Nanobody mutations against a MafI family immunity protein

A phenylalanine sits on a helical stretch of the MafI family immunity protein from Leeuwenhoekiella, with aliphatic residues, histidines and several acidic side chains nearby. That mixed surface is the site considered here, and the binder is a 125-residue nanobody (VHH).

Target sequence: MFADSLKTKIKELTKEILTDDWKANYSNKNTKSLGIQDAELIISDFLEHREYTCAFEHLEYVISETETQLTGEQAQKMEKLGLSLKMK

Starting nanobody: QVQLQESGGGTVQPGGSLKLSCSAAPEISSSIKTMGWFRQAPGQEREFVAGIFIRATFTYYADSVKGRFTISRDNAMNAVYLQMNSVKAEDTAVYYCAAGLRNRPFQLPEAYDYWGQGTQVTVSS

Modelled complex:
């Protein structure tokens, strides 16, 4: 998978998961971790610096910390991205 | 072996400015993913001041210092700075540099793997 393709896939999946509804709901979760409220900005910053693994790991971290439910399709996309980054 | 070294502490008048520096040893600098500043006043718990994702440019500040303090890094990513402007008496504390090997920006000290020895900042009229 080319680097530009990875950037696009991570960016699009982030937008698909971290929706406006998701952002409204995170305020009801008690978390002491930084980087949840600003997740999309942090992921975008990593992507602009070509840190694709860091961007993906931050998305994983946010999903886990907020217990965000993924659709089957979203979970499959997460798995494929994880495999692509490990093969790199 | 010293892994993080702070400098720049001292006495400053209220409303004044001071710049703190922290250098990471070459042995750890390529592994660091986050760096930050904490502070501890007498009788208080160590509190988060500012942090940065070293492999990007995103910064985060405690509410008490927003607009007054700025965290920055050098281009080699082996040093960070804390520019302290418009200082107040409540900024008096020992300031600690911290570095983390994981991409996890916790406000809690336990999230960081390396600590400096601390540098005293005293705001005195």
């Amino acid at each position: 998978m080319f680097a530009d393709s990875l950037k696009t896939k991570i960016k699009e999946l982030t937008k698909e998961i971290l929706t406006d509804d998701w952002k409204a709901n995170y305020s009801n979760k008690n978390t002491k971790s930084l980087g949840i409220q600003d997740a999309e900005l942090i992921i975008s910053d990593f992507l602009e610096h070509r840190e694709y693994t860091c961007a993906f790991e931050h998305l994983e971290y946010v999903i886990s910390e907020t217990e965000t439910q993924l659709t089957g399709e979203q979970a499959q996309k997460m798995e494929k991205l994880g495999l692509s980054l490990k093969m790199k | 072996q010293v892994q993080l070294q702070e400098s720049g502490g001292g006495t400053v008048q209220p409303g004044g400015s001071l710049k703190l520096s922290c250098s990471a040893a070459p042995e750890i600098s390529s592994s660091i993913k986050t760096m930050g500043w904490f502070r501890q006043a007498p009788g208080q718990e160590r509190e988060f001041v500012a942090g940065i994702f070293i492999r990007a440019t995103f910064t985060y500040y405690a509410d008490s210092v927003k607009g007054r303090f700025t965290i920055s890094r050098d281009n080699a990513m082996n040093a960070v700075y804390l520019q302290m402007n418009s200082v107040k008496a409540e900024d008096t504390a020992v300031y600690y540099c911290a570095a983390g090997l994981r991409n996890r920006p916790f406000q809690l000290p336990e999230a960081y793997d390396y600590w400096g020895q601390g540098t005293q900042v005293t705001v005195s009229s």

All the structures and binding changes below are computed predictions, with no measurement to confirm them. Numbering runs sequentially along each chain rather than following an antibody scheme. Mutations are always in the nanobody, and each mutant is made from and compared with the template, meaning the best design so far. The first template is the starting nanobody, which the modelling cannot place reliably on the target.

The CDR3 mutant P105T/F106V/Q107R ranks worse. It trades a rigid proline and an aromatic ring for small branched residues and adds a positive charge. Neither it nor the template has a trustworthy pose, so contacts cannot explain the drop.

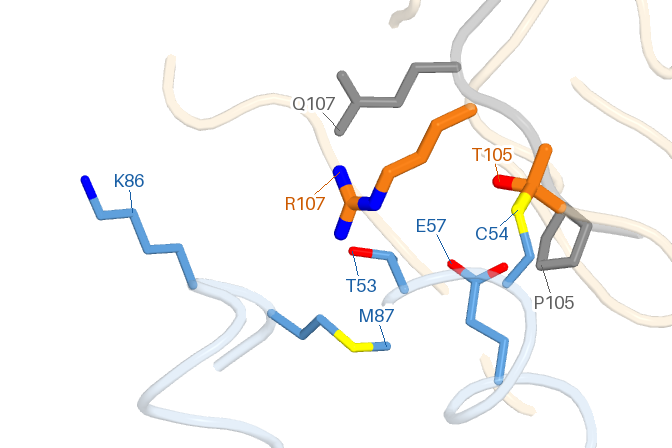
P105T and Q107R near target Thr53, Cys54 and Glu57, with the old binder laid onto the new pose, old side chains in gray, new ones in orange and target residues in blue. Here and below, any dashes link polar atoms that lie close in one sampled model; the text follows the consensus of the predictions, so the two can differ.

F53V and A56Y in CDR2, together with N103V in CDR3, are predicted to diminish binding. CDR2 loses a ring at one position and gains one at another, but the placement stays uncertain.

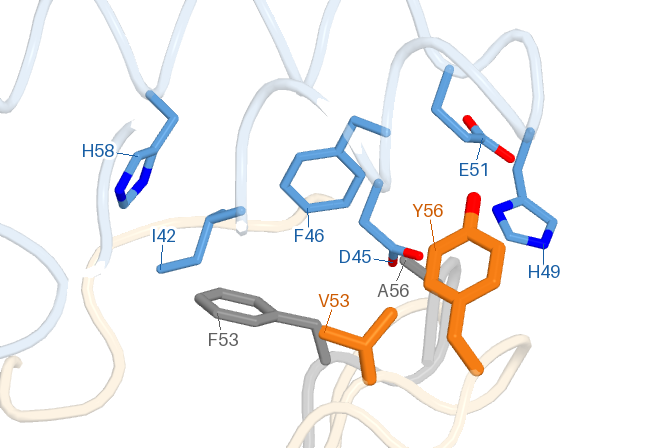
A56Y and F53V with target Ile42, Asp45, Phe46 and His58.

Combining T57D in CDR2 with F106P in CDR3 is predicted to be harmless, though no help either. With the binding mode still unresolved, this says little about whether a working interface would tolerate the acid or the proline. The template stays.

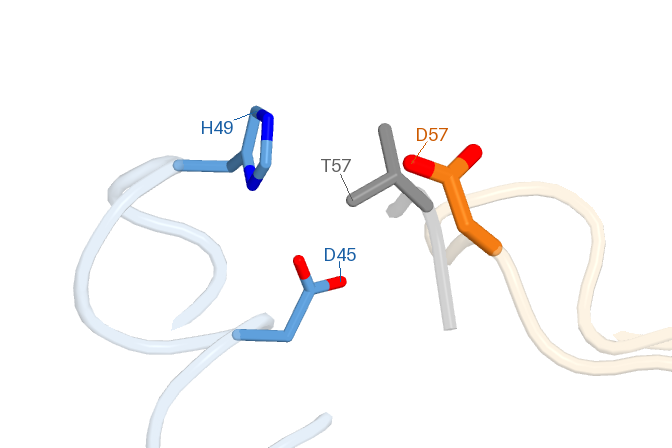
T57D with target Asp45 and His49.

F53K/Q107D ranks below the template. It puts opposite charges into CDR2 and CDR3, and neither can be assigned a dependable partner on the target.

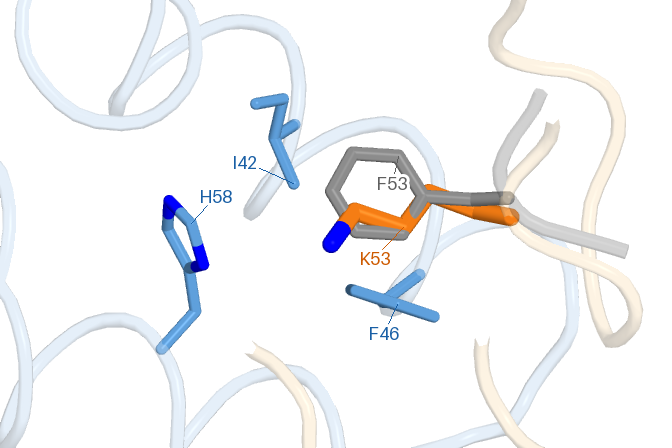
F53K, from the double mutant, with target Ile42, Phe46 and His58.

F53K alone is also predicted to be harmful, so the lysine is enough to cause a loss. There is no firm pose to inspect, but one can infer that a flexible, charged chain is a poor substitute for the ring.

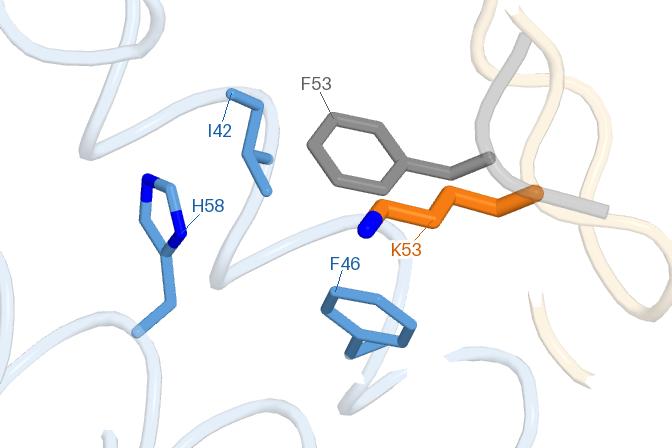
The single mutation F53K with target Ile42, Phe46 and His58.

With A56K and F58N, predicted binding falls. Both make CDR2 more polar, but the mutant docks in no convincing way and their effects cannot be separated.

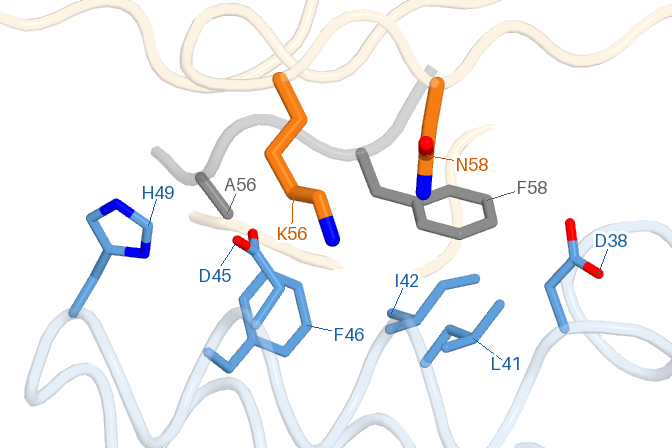
F58N and A56K with target Leu41, Ile42, Asp45 and Phe46.

Y60L/N103F/Q107V ranks worse. Here polar groups in CDR2 and CDR3 give way to hydrocarbon, and the extra hydrophobicity does not settle the nanobody onto the target.

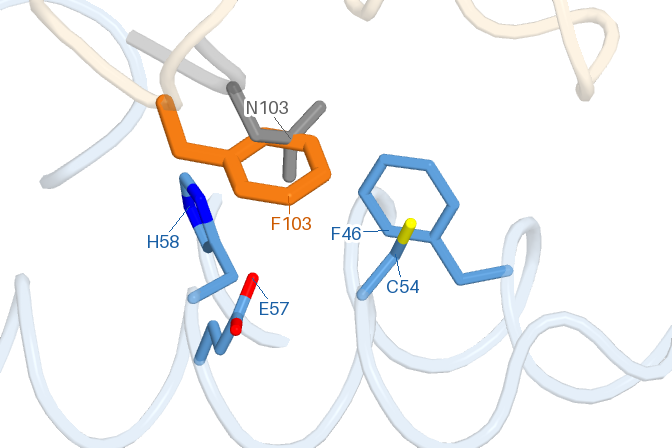
N103F with target Phe46, Cys54, Glu57 and His58.

R55Y, in CDR2, is predicted to diminish binding by itself. Losing a positive charge might matter against an acidic surface, though no reliable contacts are available to show it.

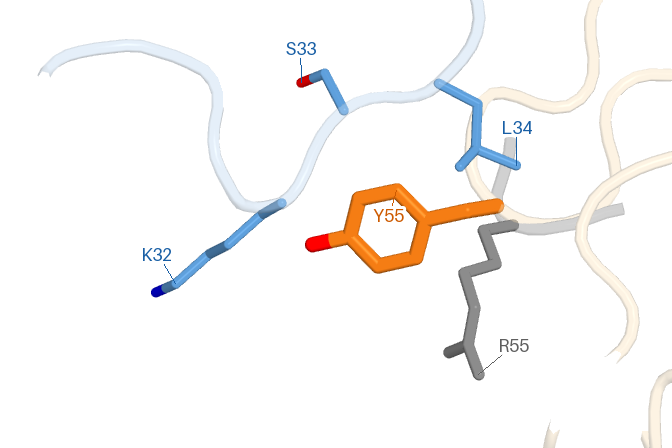
R55Y near target Lys32, Ser33 and Leu34, with the old binder laid onto the new pose.

A56G/F58I/A111S ranks about level with the template. This mutant does yield readable contacts: the nanobody's Ile58 rests against target Ile42 and Asp45, its Gly56 grazes target Asp45 and Phe46, and its Ser111 in CDR3 makes no lasting contact. Since the ranking does not improve, the mutations are not kept.

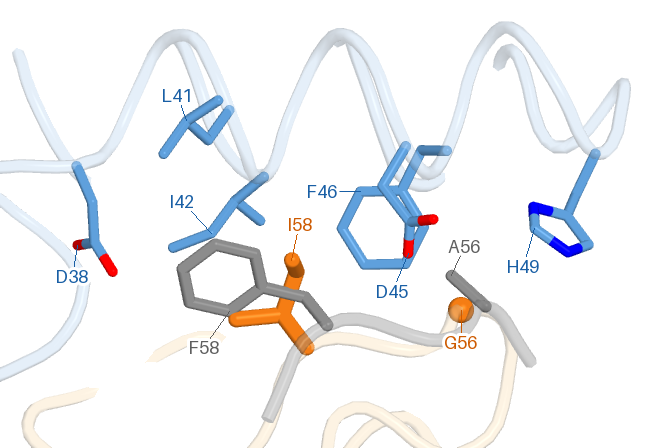
F58I and A56G with target Leu41, Ile42, Asp45 and Phe46.

The single mutation T57R is predicted to be harmful. The pose is too uncertain to say why, but adding a positive charge is evidently no automatic gain beside an acidic target.

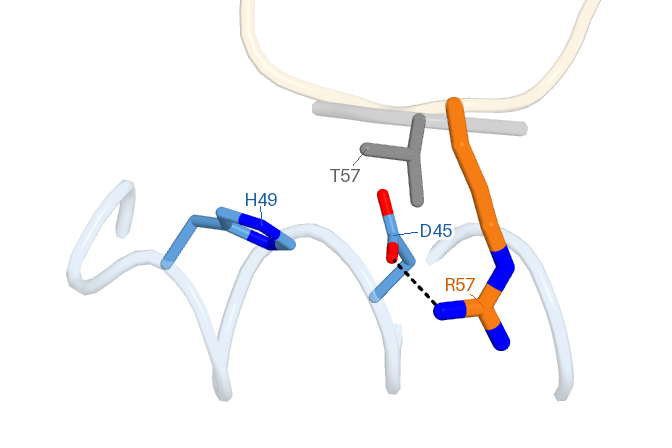
T57R with target Asp45 and His49.

A worse ranking follows from F53G/Y60M. Two aromatic rings leave CDR2 at once, and no credible interface emerges to show which matters more.

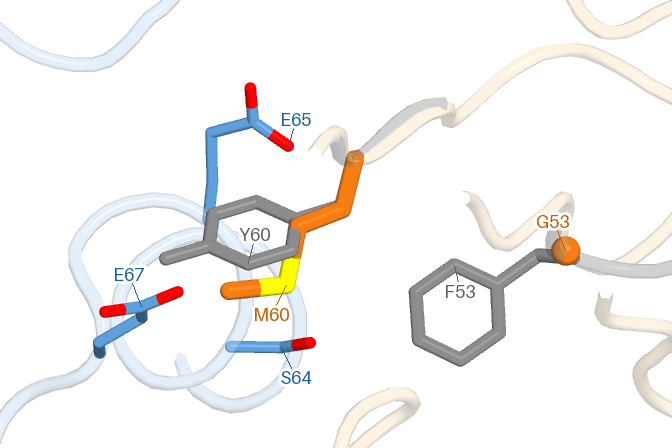
Y60M and F53G near target Ser64, Glu65 and Glu67, with the old binder laid onto the new pose.

R55Y/F58L is predicted to weaken binding. The leucine fails to rescue the tyrosine substitution, and the orientation remains undetermined.

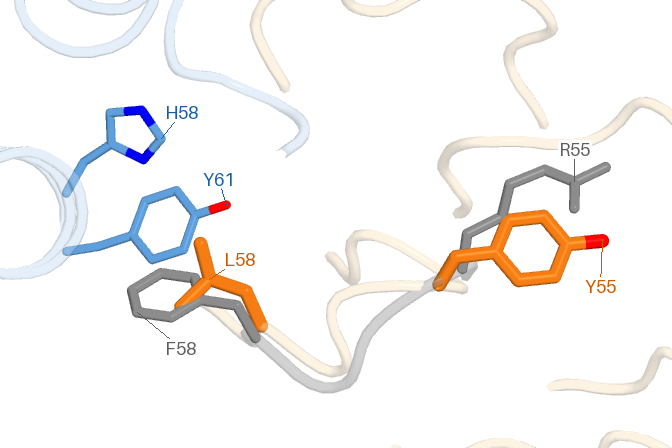
F58L and R55Y near target His58 and Tyr61, with the old binder laid onto the new pose.

F53Y/F58I/N103F ranks far better and becomes the template. Where there was no dependable pose, there is now a well-defined one. The nanobody's Tyr53 lies against target Ile42, Phe46 and His58. Its Ile58 meets target Leu41, Ile42 and Asp45, with a backbone hydrogen bond to that aspartate. From CDR3, Phe103 nestles among target Phe46, Cys54, Glu57, His58 and Tyr61.

Two rings thus share the target's Phe46 and His58, while an aliphatic side chain covers the aliphatic patch next door. Burying these surfaces plausibly explains the gain, but no single mutation can take the credit. F58I and N103F have each appeared in other combinations without a gain, and F53Y is never tested alone.

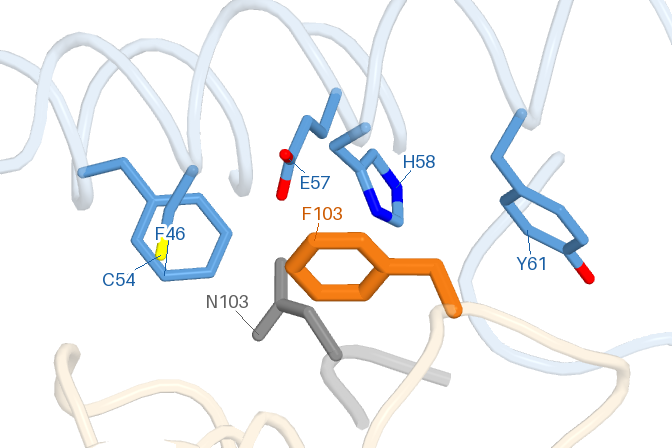
N103F with target Phe46, Cys54, Glu57, His58 and Tyr61.

Y53T/P105N is predicted to diminish binding sharply. In the template, the nanobody's Tyr53 covers target Ile42, Phe46 and His58, and its Pro105 leans on target Tyr61. Replacing both with small polar residues leaves no reliable pose, perhaps because threonine is too short to span the ring's patch.

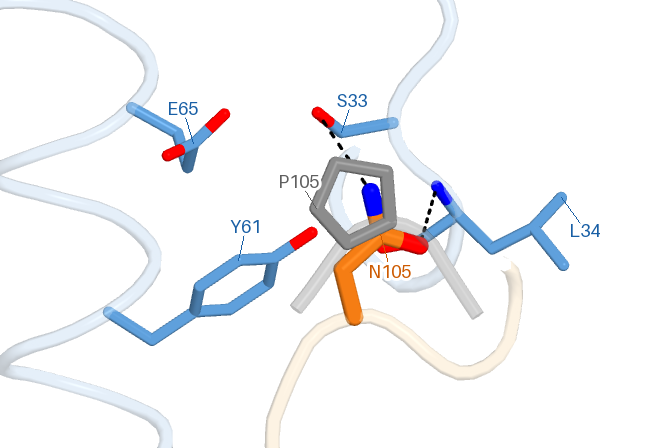
P105N with target Ser33, Leu34, Tyr61 and Glu65.

Y53T/P105Y ranks far worse, and the defined pose again disappears. Offering target Tyr61 an aromatic neighbor does not compensate. The shared Y53T is the natural suspect, consistent with every nonaromatic residue tried at 53, although both mutants also remove the proline.

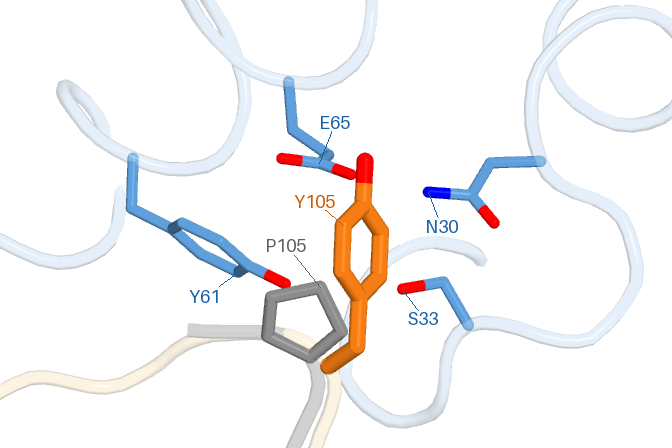
P105Y near target Asn30, Ser33, Tyr61 and Glu65, with the mutant laid onto the earlier design's pose.

K33R, in CDR1, is predicted to boost binding and is carried forward. The lysine already forms a salt bridge with target Glu57, and arginine keeps it while also touching target Cys54. Elsewhere in the nanobody, Arg55 gains contact with that cysteine and Tyr60 loses contact with target Asp38. The gain belongs to this one mutation, probably because the longer side chain and its flat guanidinium add packing without giving up the charge pair.

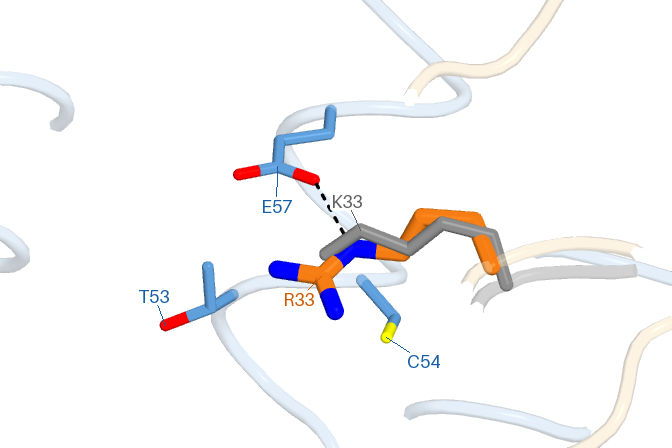
K33R with target Thr53, Cys54 and Glu57.

I58V/F103V brings a large predicted loss, and the mutant can no longer be placed with confidence. Both mutations shrink a hydrophobic side chain: the template's Ile58 sits on target Ile42, and its Phe103 reaches from target Phe46 across to Tyr61. Valine likely cannot fill the ring's space, though the shorter residue at 58 may contribute too.

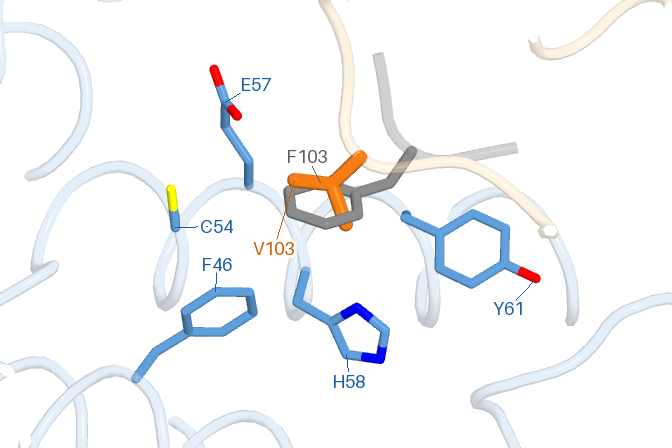
F103V with target Phe46, Cys54, Glu57, His58 and Tyr61.

A56G/P105R ranks better and takes over as the template. The nanobody's Pro105 simply rested on target Tyr61, whereas Arg105 makes a backbone hydrogen bond with that residue and lies against target Glu65, forming a salt bridge. At 56, alanine's packing on target Phe46 gives way to a glycine that only brushes Asp45 and Phe46. The nanobody's Tyr60 also recovers its contact with target Asp38. The new charge pair is an appealing explanation, but the two mutations are not separated.

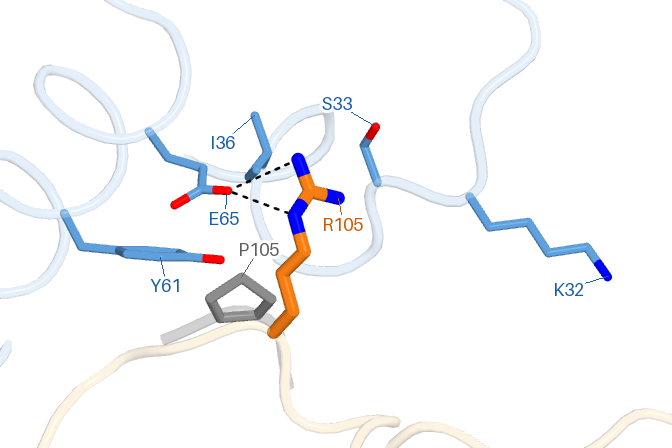
P105R with target Lys32, Ser33, Tyr61 and Glu65.

R55H/F103H is predicted to be very harmful, and no stable placement survives. The template's Arg55 contacts target Cys54 and forms a salt bridge with target Glu51, which a shorter, mostly neutral histidine would struggle to keep. At 103, histidine retains a ring but is smaller and more polar than the phenylalanine lying against target Phe46 and Tyr61. Either change could account for the loss.

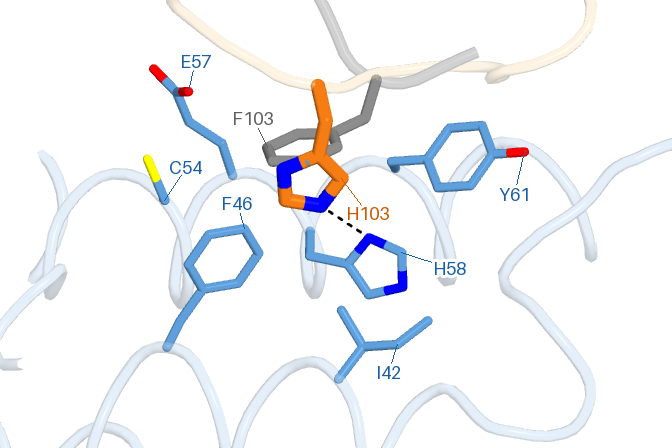
F103H with target Phe46, Cys54, Glu57, His58 and Tyr61.

The best design overall carries K33R, F53Y, A56G, F58I, N103F and P105R. It ranks far better than the start and has a confidently predicted interface.

Final nanobody: QVQLQESGGGTVQPGGSLKLSCSAAPEISSSIRTMGWFRQAPGQEREFVAGIYIRGTITYYADSVKGRFTISRDNAMNAVYLQMNSVKAEDTAVYYCAAGLRFRRFQLPEAYDYWGQGTQVTVSS

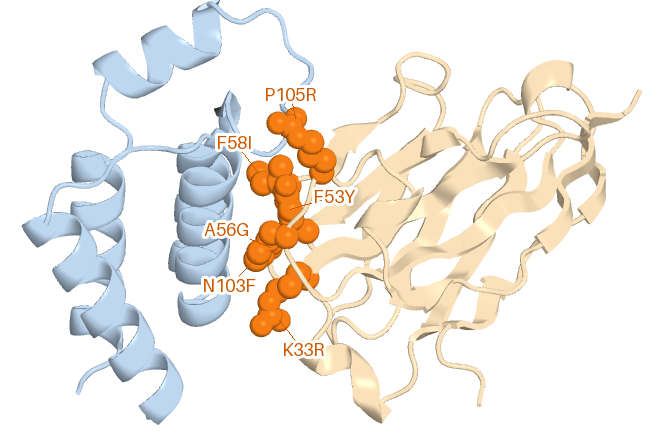
The whole final complex, with the target in pale blue, the nanobody in pale orange and the side chains that differ from the start as orange spheres.

For this target, the predictions favor a hydrophobic center bordered by well-placed positive charges. The center uses nanobody Tyr53 and Phe103 around target Phe46 and His58, with Ile58 against target Leu41 and Ile42. Around it, the nanobody's arginines at 33, 55 and 105 pair with target Glu57, Glu51 and Glu65, respectively. Glycine is accommodated at 56. Among the unchanged nanobody residues, Thr57 hydrogen bonds to target Asp45, Tyr60 hydrogen bonds to target Asp38, and Tyr60, Phe106 and Gln107 all contact target Leu34.

The predictions argue against small or charged residues at 53, valine or histidine at 103, and replacing Arg55, with the caveat that much of this evidence comes from combined mutations or uncertain poses. They also discourage adding positive charge indiscriminately: it ranks worse at 53 and 57, and the arginines retained in the best design each have a glutamate to pair with.